# Side-chain swaps in a nanobody designed against a SUI1 domain protein

The target was a SUI1 domain-containing protein from Pyramidobacter.

Target sequence: MGLSREPARLSAKEPSRADAEPARDHALETAPLRLFLERKGRSGKNVTRLAGLPSGERSSRLVKELKQNLGCGAAIEEEDVFFQGDQRARLSKLLKDLGARNVKIV

Starting nanobody, numbered sequentially along the chain: QVQLVESGGGLVQPGGSLRLSCVASGFTSGNYIDNWFRQAPGKEREFVAGVLTRSGLTYYADSVKGRFTVSRDDAKNTVYLQMNSLKPEDTGVYYCKRIYMTNLPELWGQGTQVTVSS

This is the structural model for those sequences.
């Protein structure tokens, strides 16, 4: 008796690409990290946009720790992270001290 | 004030192992990153490995990934670098560094020599 249609569930994939998890530990070093100073809304409040972080759980954990330690709000939108205030200098130093070699303040 | 003191360096043959220690003496509080850097003769200091104190996340330079492991023992206020499968290009002075997530000054140890030679 045919039951549920596994094919549709299978297209949810076996991205099996979880084996790419070790490669994520390497990605911060070469990631093209860019720090932009931007203004948010009509109030003109400074925000810092960090672009170029690798996708994945390690980057999410890093952002959470950075948010807690910088004492500012932060949000991830699409692939970018937005920090309240001008955090460019502090973020550049912290990222470099974690081994990032391609960090630019734009 | 906090001082960082490295130890555990020495002369070892290629393929050998060493375990470096960095002891922080003095009062420590807050969140920080404990790092290892190294400097070969005539070269700039380069990042080797680091660990964030709150999350425990670790990061490694590609040149040492899979061979070196950074860890911390909070009770001893000590960070370690276990170095396995050592190569001649790992030769250099290894420095412990602590950087605070605030605006406090970073701290450096005085270094410990590692020499990998047959």
């Amino acid at each position: 008796m045919g039951l549920s249609r596994e094919p549709a569930r299978l297209s949810a994939k076996e991205p099996s690409r979880a084996d790419a998890e070790p490669a994520r530990d390497h990605a911060l070093e070469t990631a093209p990290l860019r720090l932009f100073l931007e203004r948010k809304g009509r109030s003109g409040k400074n925000v810092t946009r960090l672009a170029g972080l690798p996708s994945g759980e390690r980057s999410s954990r890093l952002v959470k720790e950075l948010k807690q330690n910088l004492g500012c709000g932060a949000a991830i939108e699409e692939e970018d992270v937005f920090f309240q205030g001008d955090q460019r200098a502090r973020l550049s130093k912290l990222l470099k001290d974690l081994g990032a070699r391609n960090v630019k303040i734009v | 004030q906090v001082q960082l003191v490295e130890s555990g360096g020495g002369l070892v043959q290629p393929g050998g192992s060493l375990r470096l220690s960095c002891v922080a003496s003095g009062f420590t509080s807050g969140n920080y990153i404990d790092n290892w850097f190294r400097q070969a003769p005539g070269k700039e200091r380069e990042f080797v490995a680091g660990v964030l104190t709150r999350s425990g996340l670790t990061y490694y330079a590609d040149s040492v990934k899979g061979r070196f492991t950074v860890s911390r023992d909070d009770a001893k206020n000590t960070v370690y670098l276990q170095m396995n499968s050592l190569k001649p290009e790992d030769t250099g002075v290894y420095y412990c560094k602590r950087i605070y997530m605030t605006n406090l000054p970073e701290l450096w140890g005085q270094g410990t020599q590692v020499t990998v030679s047959s």

All structures and effects described here were computed, not measured in experiments.

## 1. L52R

In the nanobody's CDR2 loop, L52 rested against the target's E65 and L98. Swapping it for arginine was predicted to be very harmful, and the starting design remained the current lead.

The variant yielded no reliable binding pose. Arginine might in principle pair with a glutamate, but its long, charged side chain was probably a poor fit beside the target's hydrophobic L98.

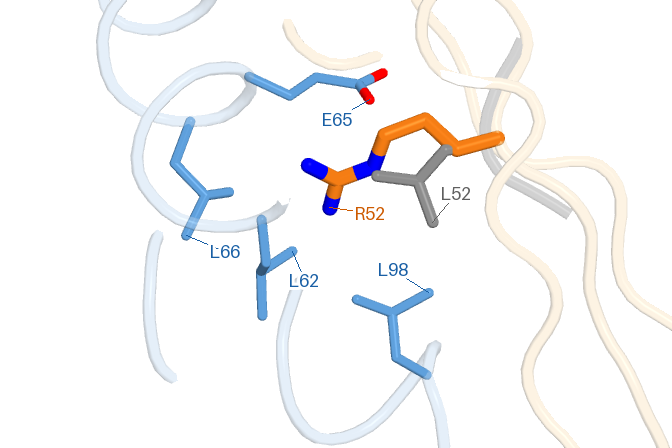
L52R laid onto the earlier design's pose, with the old side chain in gray, the new one in orange, and target residues L62, E65, L66 and L98 in blue. These views use one predicted model apiece and draw its polar contacts as dashes; the discussion ignores those that don't recur across predictions.

## 2. L57W + Y59W

Two CDR2 residues became tryptophan: L57, which lay against the target's R58, R61 and L62, and Y59, which touched its L28 and L98. The pair scored far below the current lead and was dropped.

No convincing complex emerged. Two bulky indole rings may have crowded the interface, though either one alone could have been responsible.

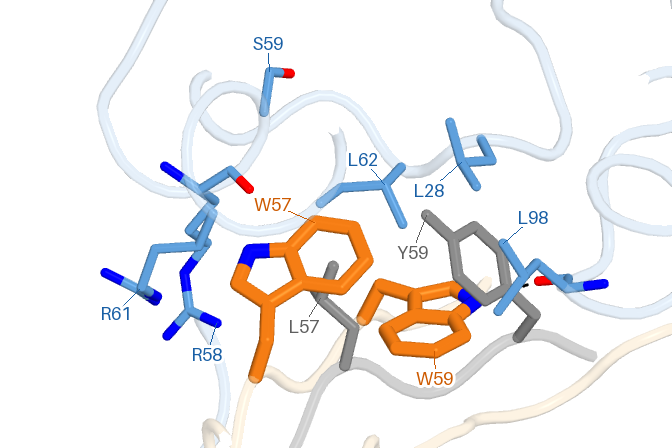
L57W + Y59W, with target residues L28, R58, S59, R61, L62 and L98.

## 3. G56D

G56, also in CDR2, had no consistent contact with the target. With aspartate there, predicted affinity was higher, and this variant became the current lead.

The new side chain only grazed the target's R61, which does little to explain the gain. A negative charge might suit the neighborhood of that arginine, or the loss of a flexible glycine might have steadied the loop.

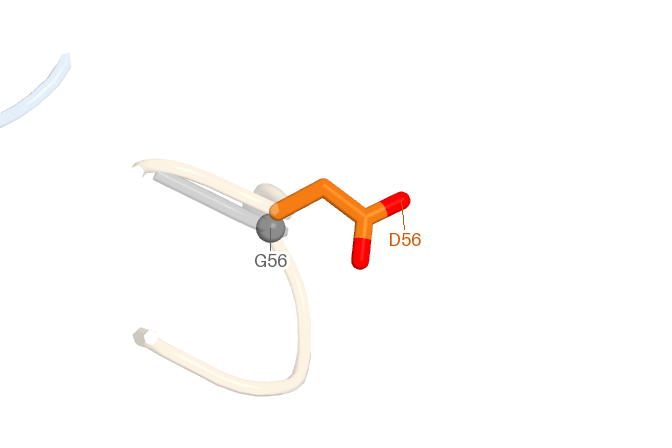
G56D, with no target residue near enough to be drawn.

## 4. L57I

This swap exchanged the CDR2 leucine that touched target residues R58, R61 and L62 for its isomer, isoleucine. It underperformed badly in silico and was not kept.

Of those partners, I57 held only R61. The nanobody shifted, and hydrogen bonds were lost from its N31 to the target's E65, from its N35 to the target's D97 backbone, and between its S55 backbone and the target's R61. Isoleucine branches closer to the backbone than leucine does, so shape seemed to matter here even when size and hydrophobicity were unchanged.

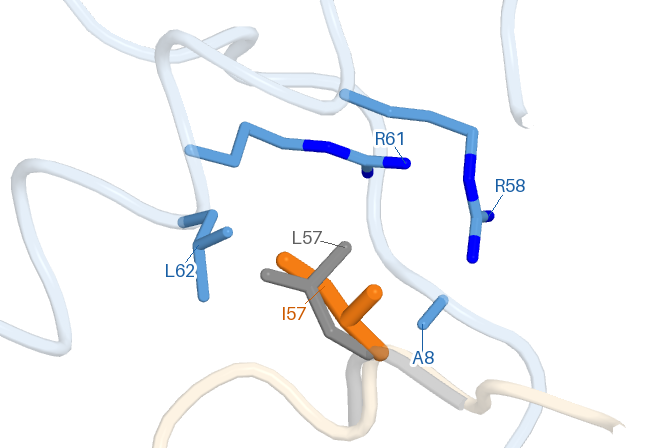
L57I, with the old binder laid onto the new pose and target residues A8, R58, R61 and L62.

## 5. L57F

Next, the same leucine, still nestled against the target's R58, R61 and L62, became phenylalanine. The change was predicted to be strongly deleterious, so L57 stayed.

The complex could not be modelled with confidence. Taken with the isoleucine and tryptophan variants, this suggested a site that fits leucine closely and has little tolerance for a ring or an earlier branch.

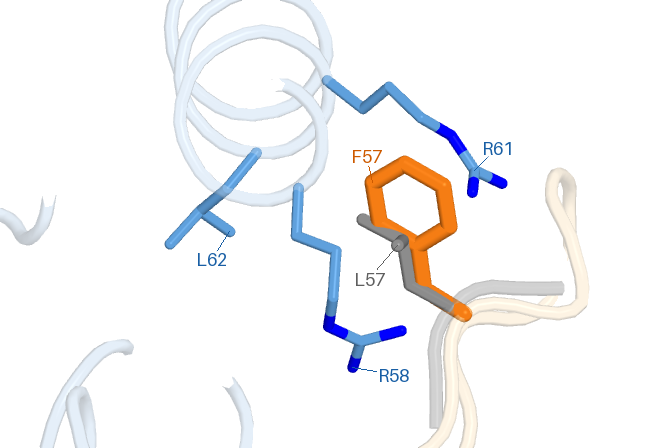
L57F laid onto the earlier design's pose, with target residues R58, R61 and L62.

## 6. S55Y + T102Y

Tyrosine replaced both S55 in CDR2 and T102 in CDR3. The serine had touched the target's E65 and made a backbone hydrogen bond with its R61, while the threonine had touched the target's N69 and made a backbone hydrogen bond with its R90. Predicted affinity was much lower, and neither swap was carried forward.

In an altered pose, Y55 lay against the target's K64 and E65, and Y102 against its N69 and L70. Both backbone bonds were gone, and the nanobody's N31 lost contact with the target's E65 and N69. The rings may have pushed the nanobody out of place, but their separate effects could not be told from this variant.

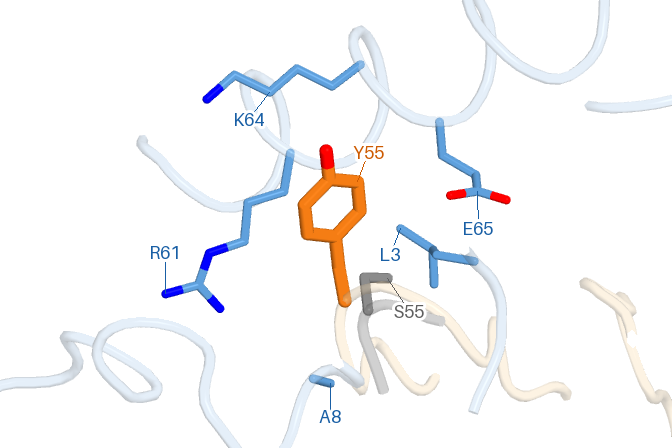
S55Y, with the old binder laid onto the new pose and target residues L3, A8, R61, K64 and E65.

## 7. I33V

In CDR1, I33 leaned on the target's L98, and the swap to valine shortened it by one carbon. The variant scored below the current lead and was set aside.

V33 touched the target's L94 instead. Despite some new contacts elsewhere, several hydrogen bonds disappeared, including the one from the nanobody's N35 to the target's D97 backbone. Valine was probably too short to maintain the fit against the target's L98.

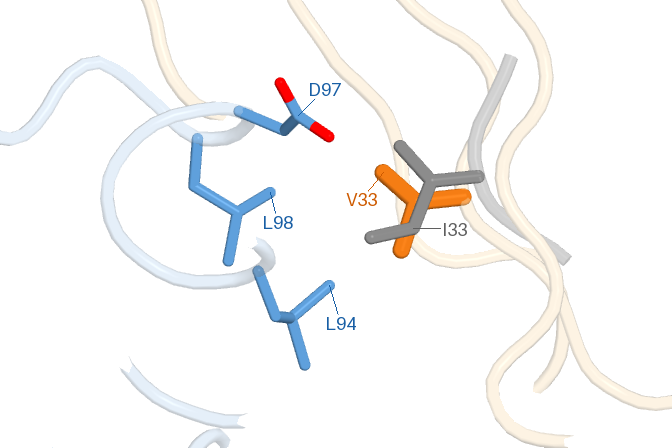
I33V, with target residues L94, D97 and L98.

## 8. L52V + T58R

These CDR2 swaps involved L52, which touched the target's E65 and L98, and T58, which made a backbone hydrogen bond with the target's R58. Together they were predicted to be very harmful, leaving the current lead unchanged.

Both positions kept their partners, although the nanobody's M101 lost touch with the target's E65. The contacts hardly accounted for so large a drop. Valine may have filled its space less well, or the added arginine may have been repelled by the target's own arginines.

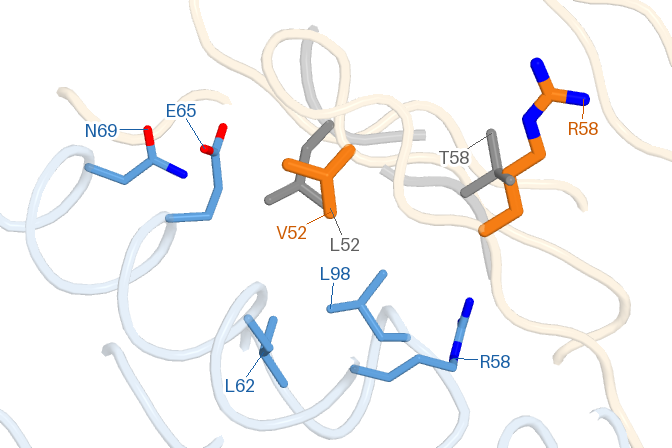
L52V + T58R, with target residues R58, L62, E65, N69 and L98.

## 9. S55I

Here isoleucine replaced S55, the CDR2 serine that touched the target's E65 and bonded through the backbone with its R61. This variant outperformed the current lead in silico and took its place, carrying G56D along.

I55 preserved the backbone bond and pressed against both of those target residues. The nanobody's I33 also reached the target's L94, though hydrogen bonds from the nanobody's N31 and K65 were lost. Arginine and glutamate have hydrocarbon stems beneath their charged tips, and a compact hydrophobic side chain plausibly covered these better than serine had.

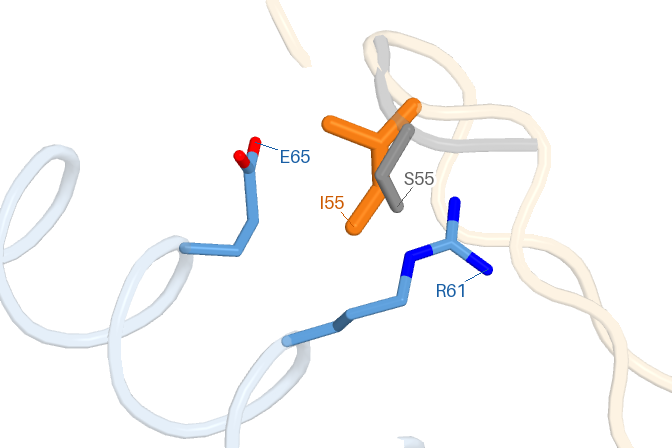
S55I, with target residues R61 and E65.

## 10. L52I + I99L

In the current lead, L52 of CDR2 touched the target's L98, and I99 of CDR3 touched its K93. Each was swapped for its isomer. The combination was predicted to be beneficial and became the new lead.

I52 contacted the target's E65 as well as its L98, while L99 lay against the target's D97 instead of its K93. A few packing contacts elsewhere fell away. The altered branching may have given a snugger fit, but the gain could not be assigned to either swap alone.

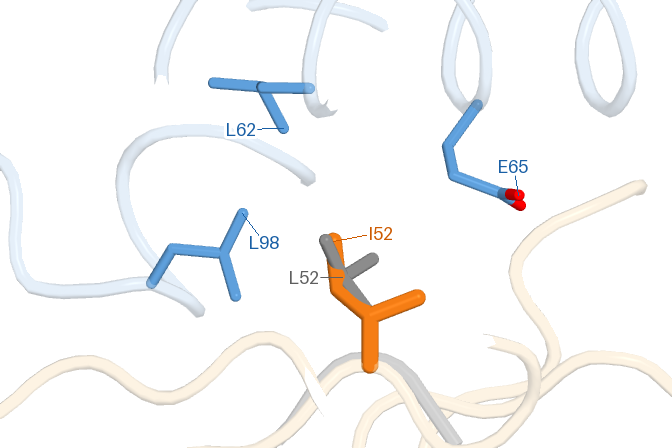
L52I, with target residues L62, E65 and L98.

## 11. Y59S

The CDR2 tyrosine that spanned the target's L28 and L98 was cut down to serine. Predicted affinity fell steeply, and the swap was discarded.

S59 formed a hydrogen bond to the target's L98 backbone but no longer packed against either leucine. The pose moved, separating the nanobody's L57 from the target's R61, and its N31 and T102 from the target's N69. A single polar bond was apparently a poor trade for a ring covering hydrophobic surface.

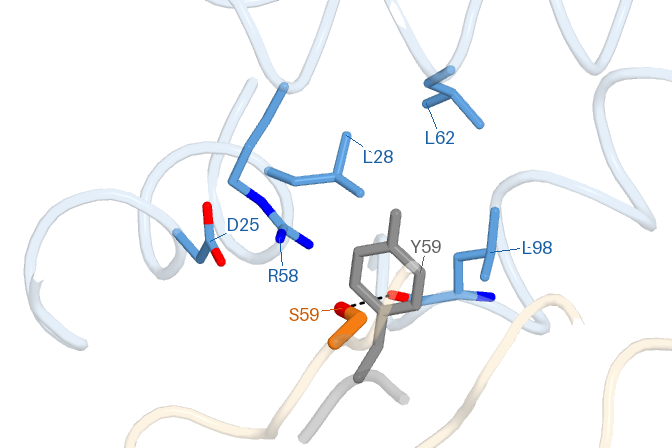
Y59S, with target residues D25, L28, R58, L62 and L98.

## 12. L104Q

L104 in CDR3 sat against R90, K93 and L94 on a target helix. The glutamine version underperformed in silico, so the leucine was retained.

Q104 found no lasting partner. The nanobody shifted, and its T102 lost both the contact with the target's N69 and the backbone bond with its R90. Although two of leucine's neighbors were charged, their stems and the target's L94 likely formed a greasy patch that a polar amide suited less well.

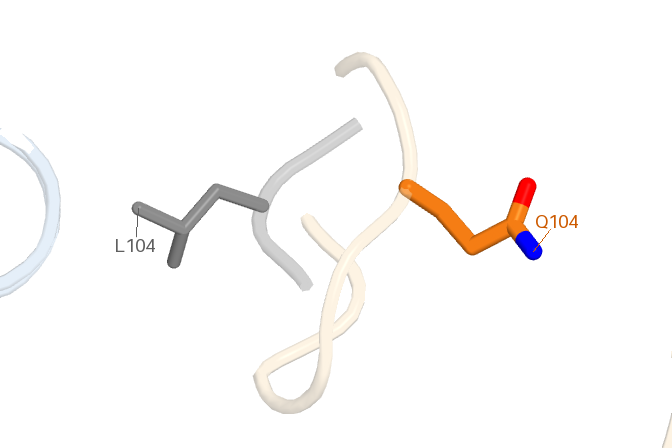
L104Q, with the old binder laid onto the new pose and no target residue near enough to be drawn.

## 13. T58S + M101T

Two side chains were shortened: T58 in CDR2, which made a backbone hydrogen bond with the target's R58, and M101 in CDR3, which touched the target's N69 and L94. This variant scored well below the current lead and went no further.

S58 kept the backbone bond, but T101 only brushed the target's N69. In the shifted pose, the nanobody's T102 picked up the target's L94, while its N31 and I33 lost the target's N69 and L98, respectively. Losing methionine's reach was a plausible cause, although neither swap was tested alone.

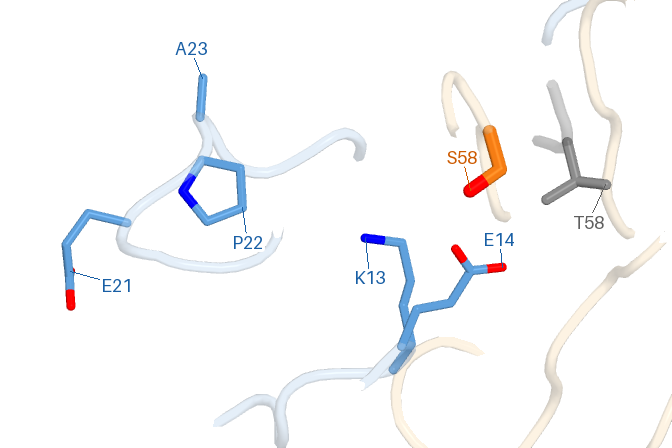
T58S, with target residues K13, E14, E21, P22 and A23.

## 14. I33F

Phenylalanine replaced I33, the CDR1 residue resting on the target's L98. The effect was predicted to be severely deleterious, and the isoleucine stayed.

F33 touched more of the target, reaching L66, N69, L94 and L98. However, the nanobody moved, breaking the hydrogen bonds from its N31 to the target's N69 and from its N35 to the target's D97 backbone. The ring probably took up too much room. Since valine had also scored lower, this site seemed to favor isoleucine's intermediate size.

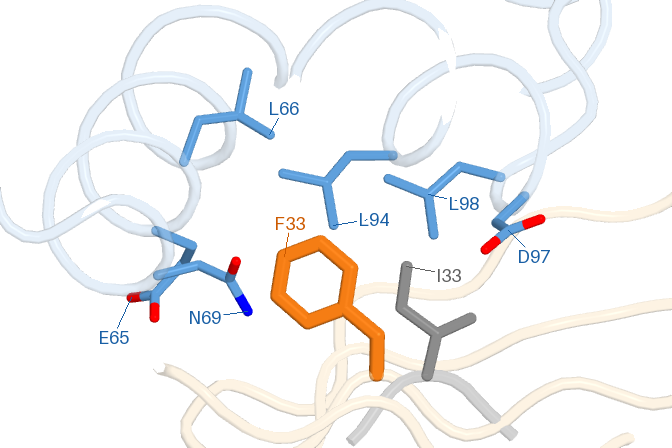
I33F, with target residues E65, L66, N69, L94, D97 and L98.

## 15. Y59F

This swap removed the hydroxyl from Y59, the CDR2 residue lying across the target's L28 and L98. It was predicted to be neutral, and the current lead kept its tyrosine.

F59 touched the same two leucines. Set beside the serine result, this suggested that the ring did the work and the hydroxyl added little.

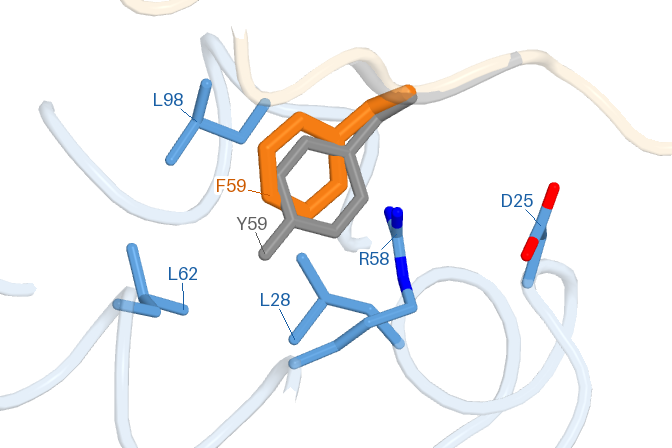
Y59F, with target residues D25, L28, R58, L62 and L98.

## 16. I55Y

In CDR2, I55 touched the target's E65 and made a backbone hydrogen bond with its R61. With tyrosine in its place, predicted affinity was far lower, and the swap was rejected.

Y55 still touched the target's E65, but the backbone bond vanished as the pose changed. So did the bonds from the nanobody's N31 and N35 to the target's N69 and D97. Both variants carrying Y55 lost the link to the target's R61, suggesting that the ring was too bulky for the loop to sit properly.

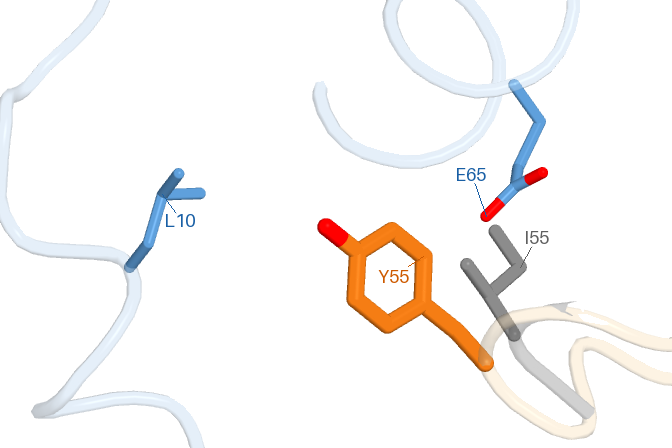
I55Y, with the old binder laid onto the new pose and target residues L10 and E65.

## What the predictions favor

The best design carried L52I + S55I + G56D + I99L. It scored far above the starting nanobody, and its interface was modelled with confidence.

Final sequence: QVQLVESGGGLVQPGGSLRLSCVASGFTSGNYIDNWFRQAPGKEREFVAGVITRIDLTYYADSVKGRFTVSRDDAKNTVYLQMNSLKPEDTGVYYCKRLYMTNLPELWGQGTQVTVSS

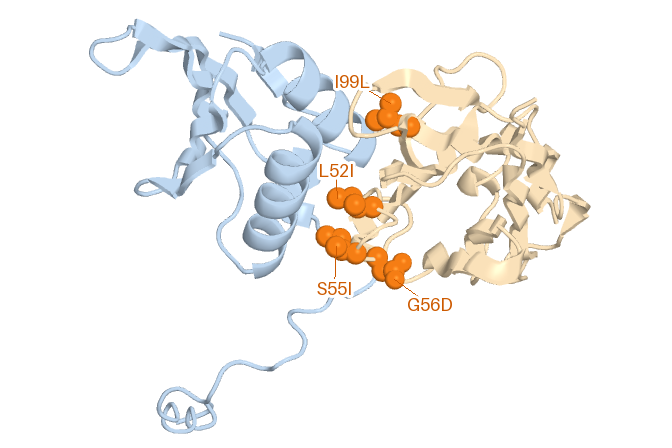
The whole final complex, with the target in pale blue, the nanobody in pale orange, and side chains that differ from the start as orange spheres.

The predictions favor closely fitted hydrophobic side chains against the target's helices. Its L98 was a focal point, met by the nanobody's I33, F47, I52 and Y59. On the nanobody, the preferred choices were isoleucine at 33 and 55, leucine at 57 and 104, and tyrosine or phenylalanine at 59. Aspartate at 56 was predicted to help for reasons that remained unclear, while I52 and L99 were supported only as a pair. M101, reaching the target's N69 and L94, also looked worth keeping.

Polar contacts complemented this packing. The nanobody's N31 and N35 bonded to the target's N69 and D97, and its positions 55, 58 and 102 made backbone bonds with the target's R61, R58 and R90. The nanobody's R54, K97 and E106 formed salt bridges with the target's E65, D97 and K93, respectively, though none was tested by a swap.

The predictions argue against aromatic rings at nanobody positions 33, 55 and 57, arginine at 52, and polar replacements for the ring at 59 or the leucine at 104. Even valine at 33 and isoleucine at 57 were disfavored. Against this target, the models appear to reward side chains that fill the available space while leaving the pose and its hydrogen bonds largely intact.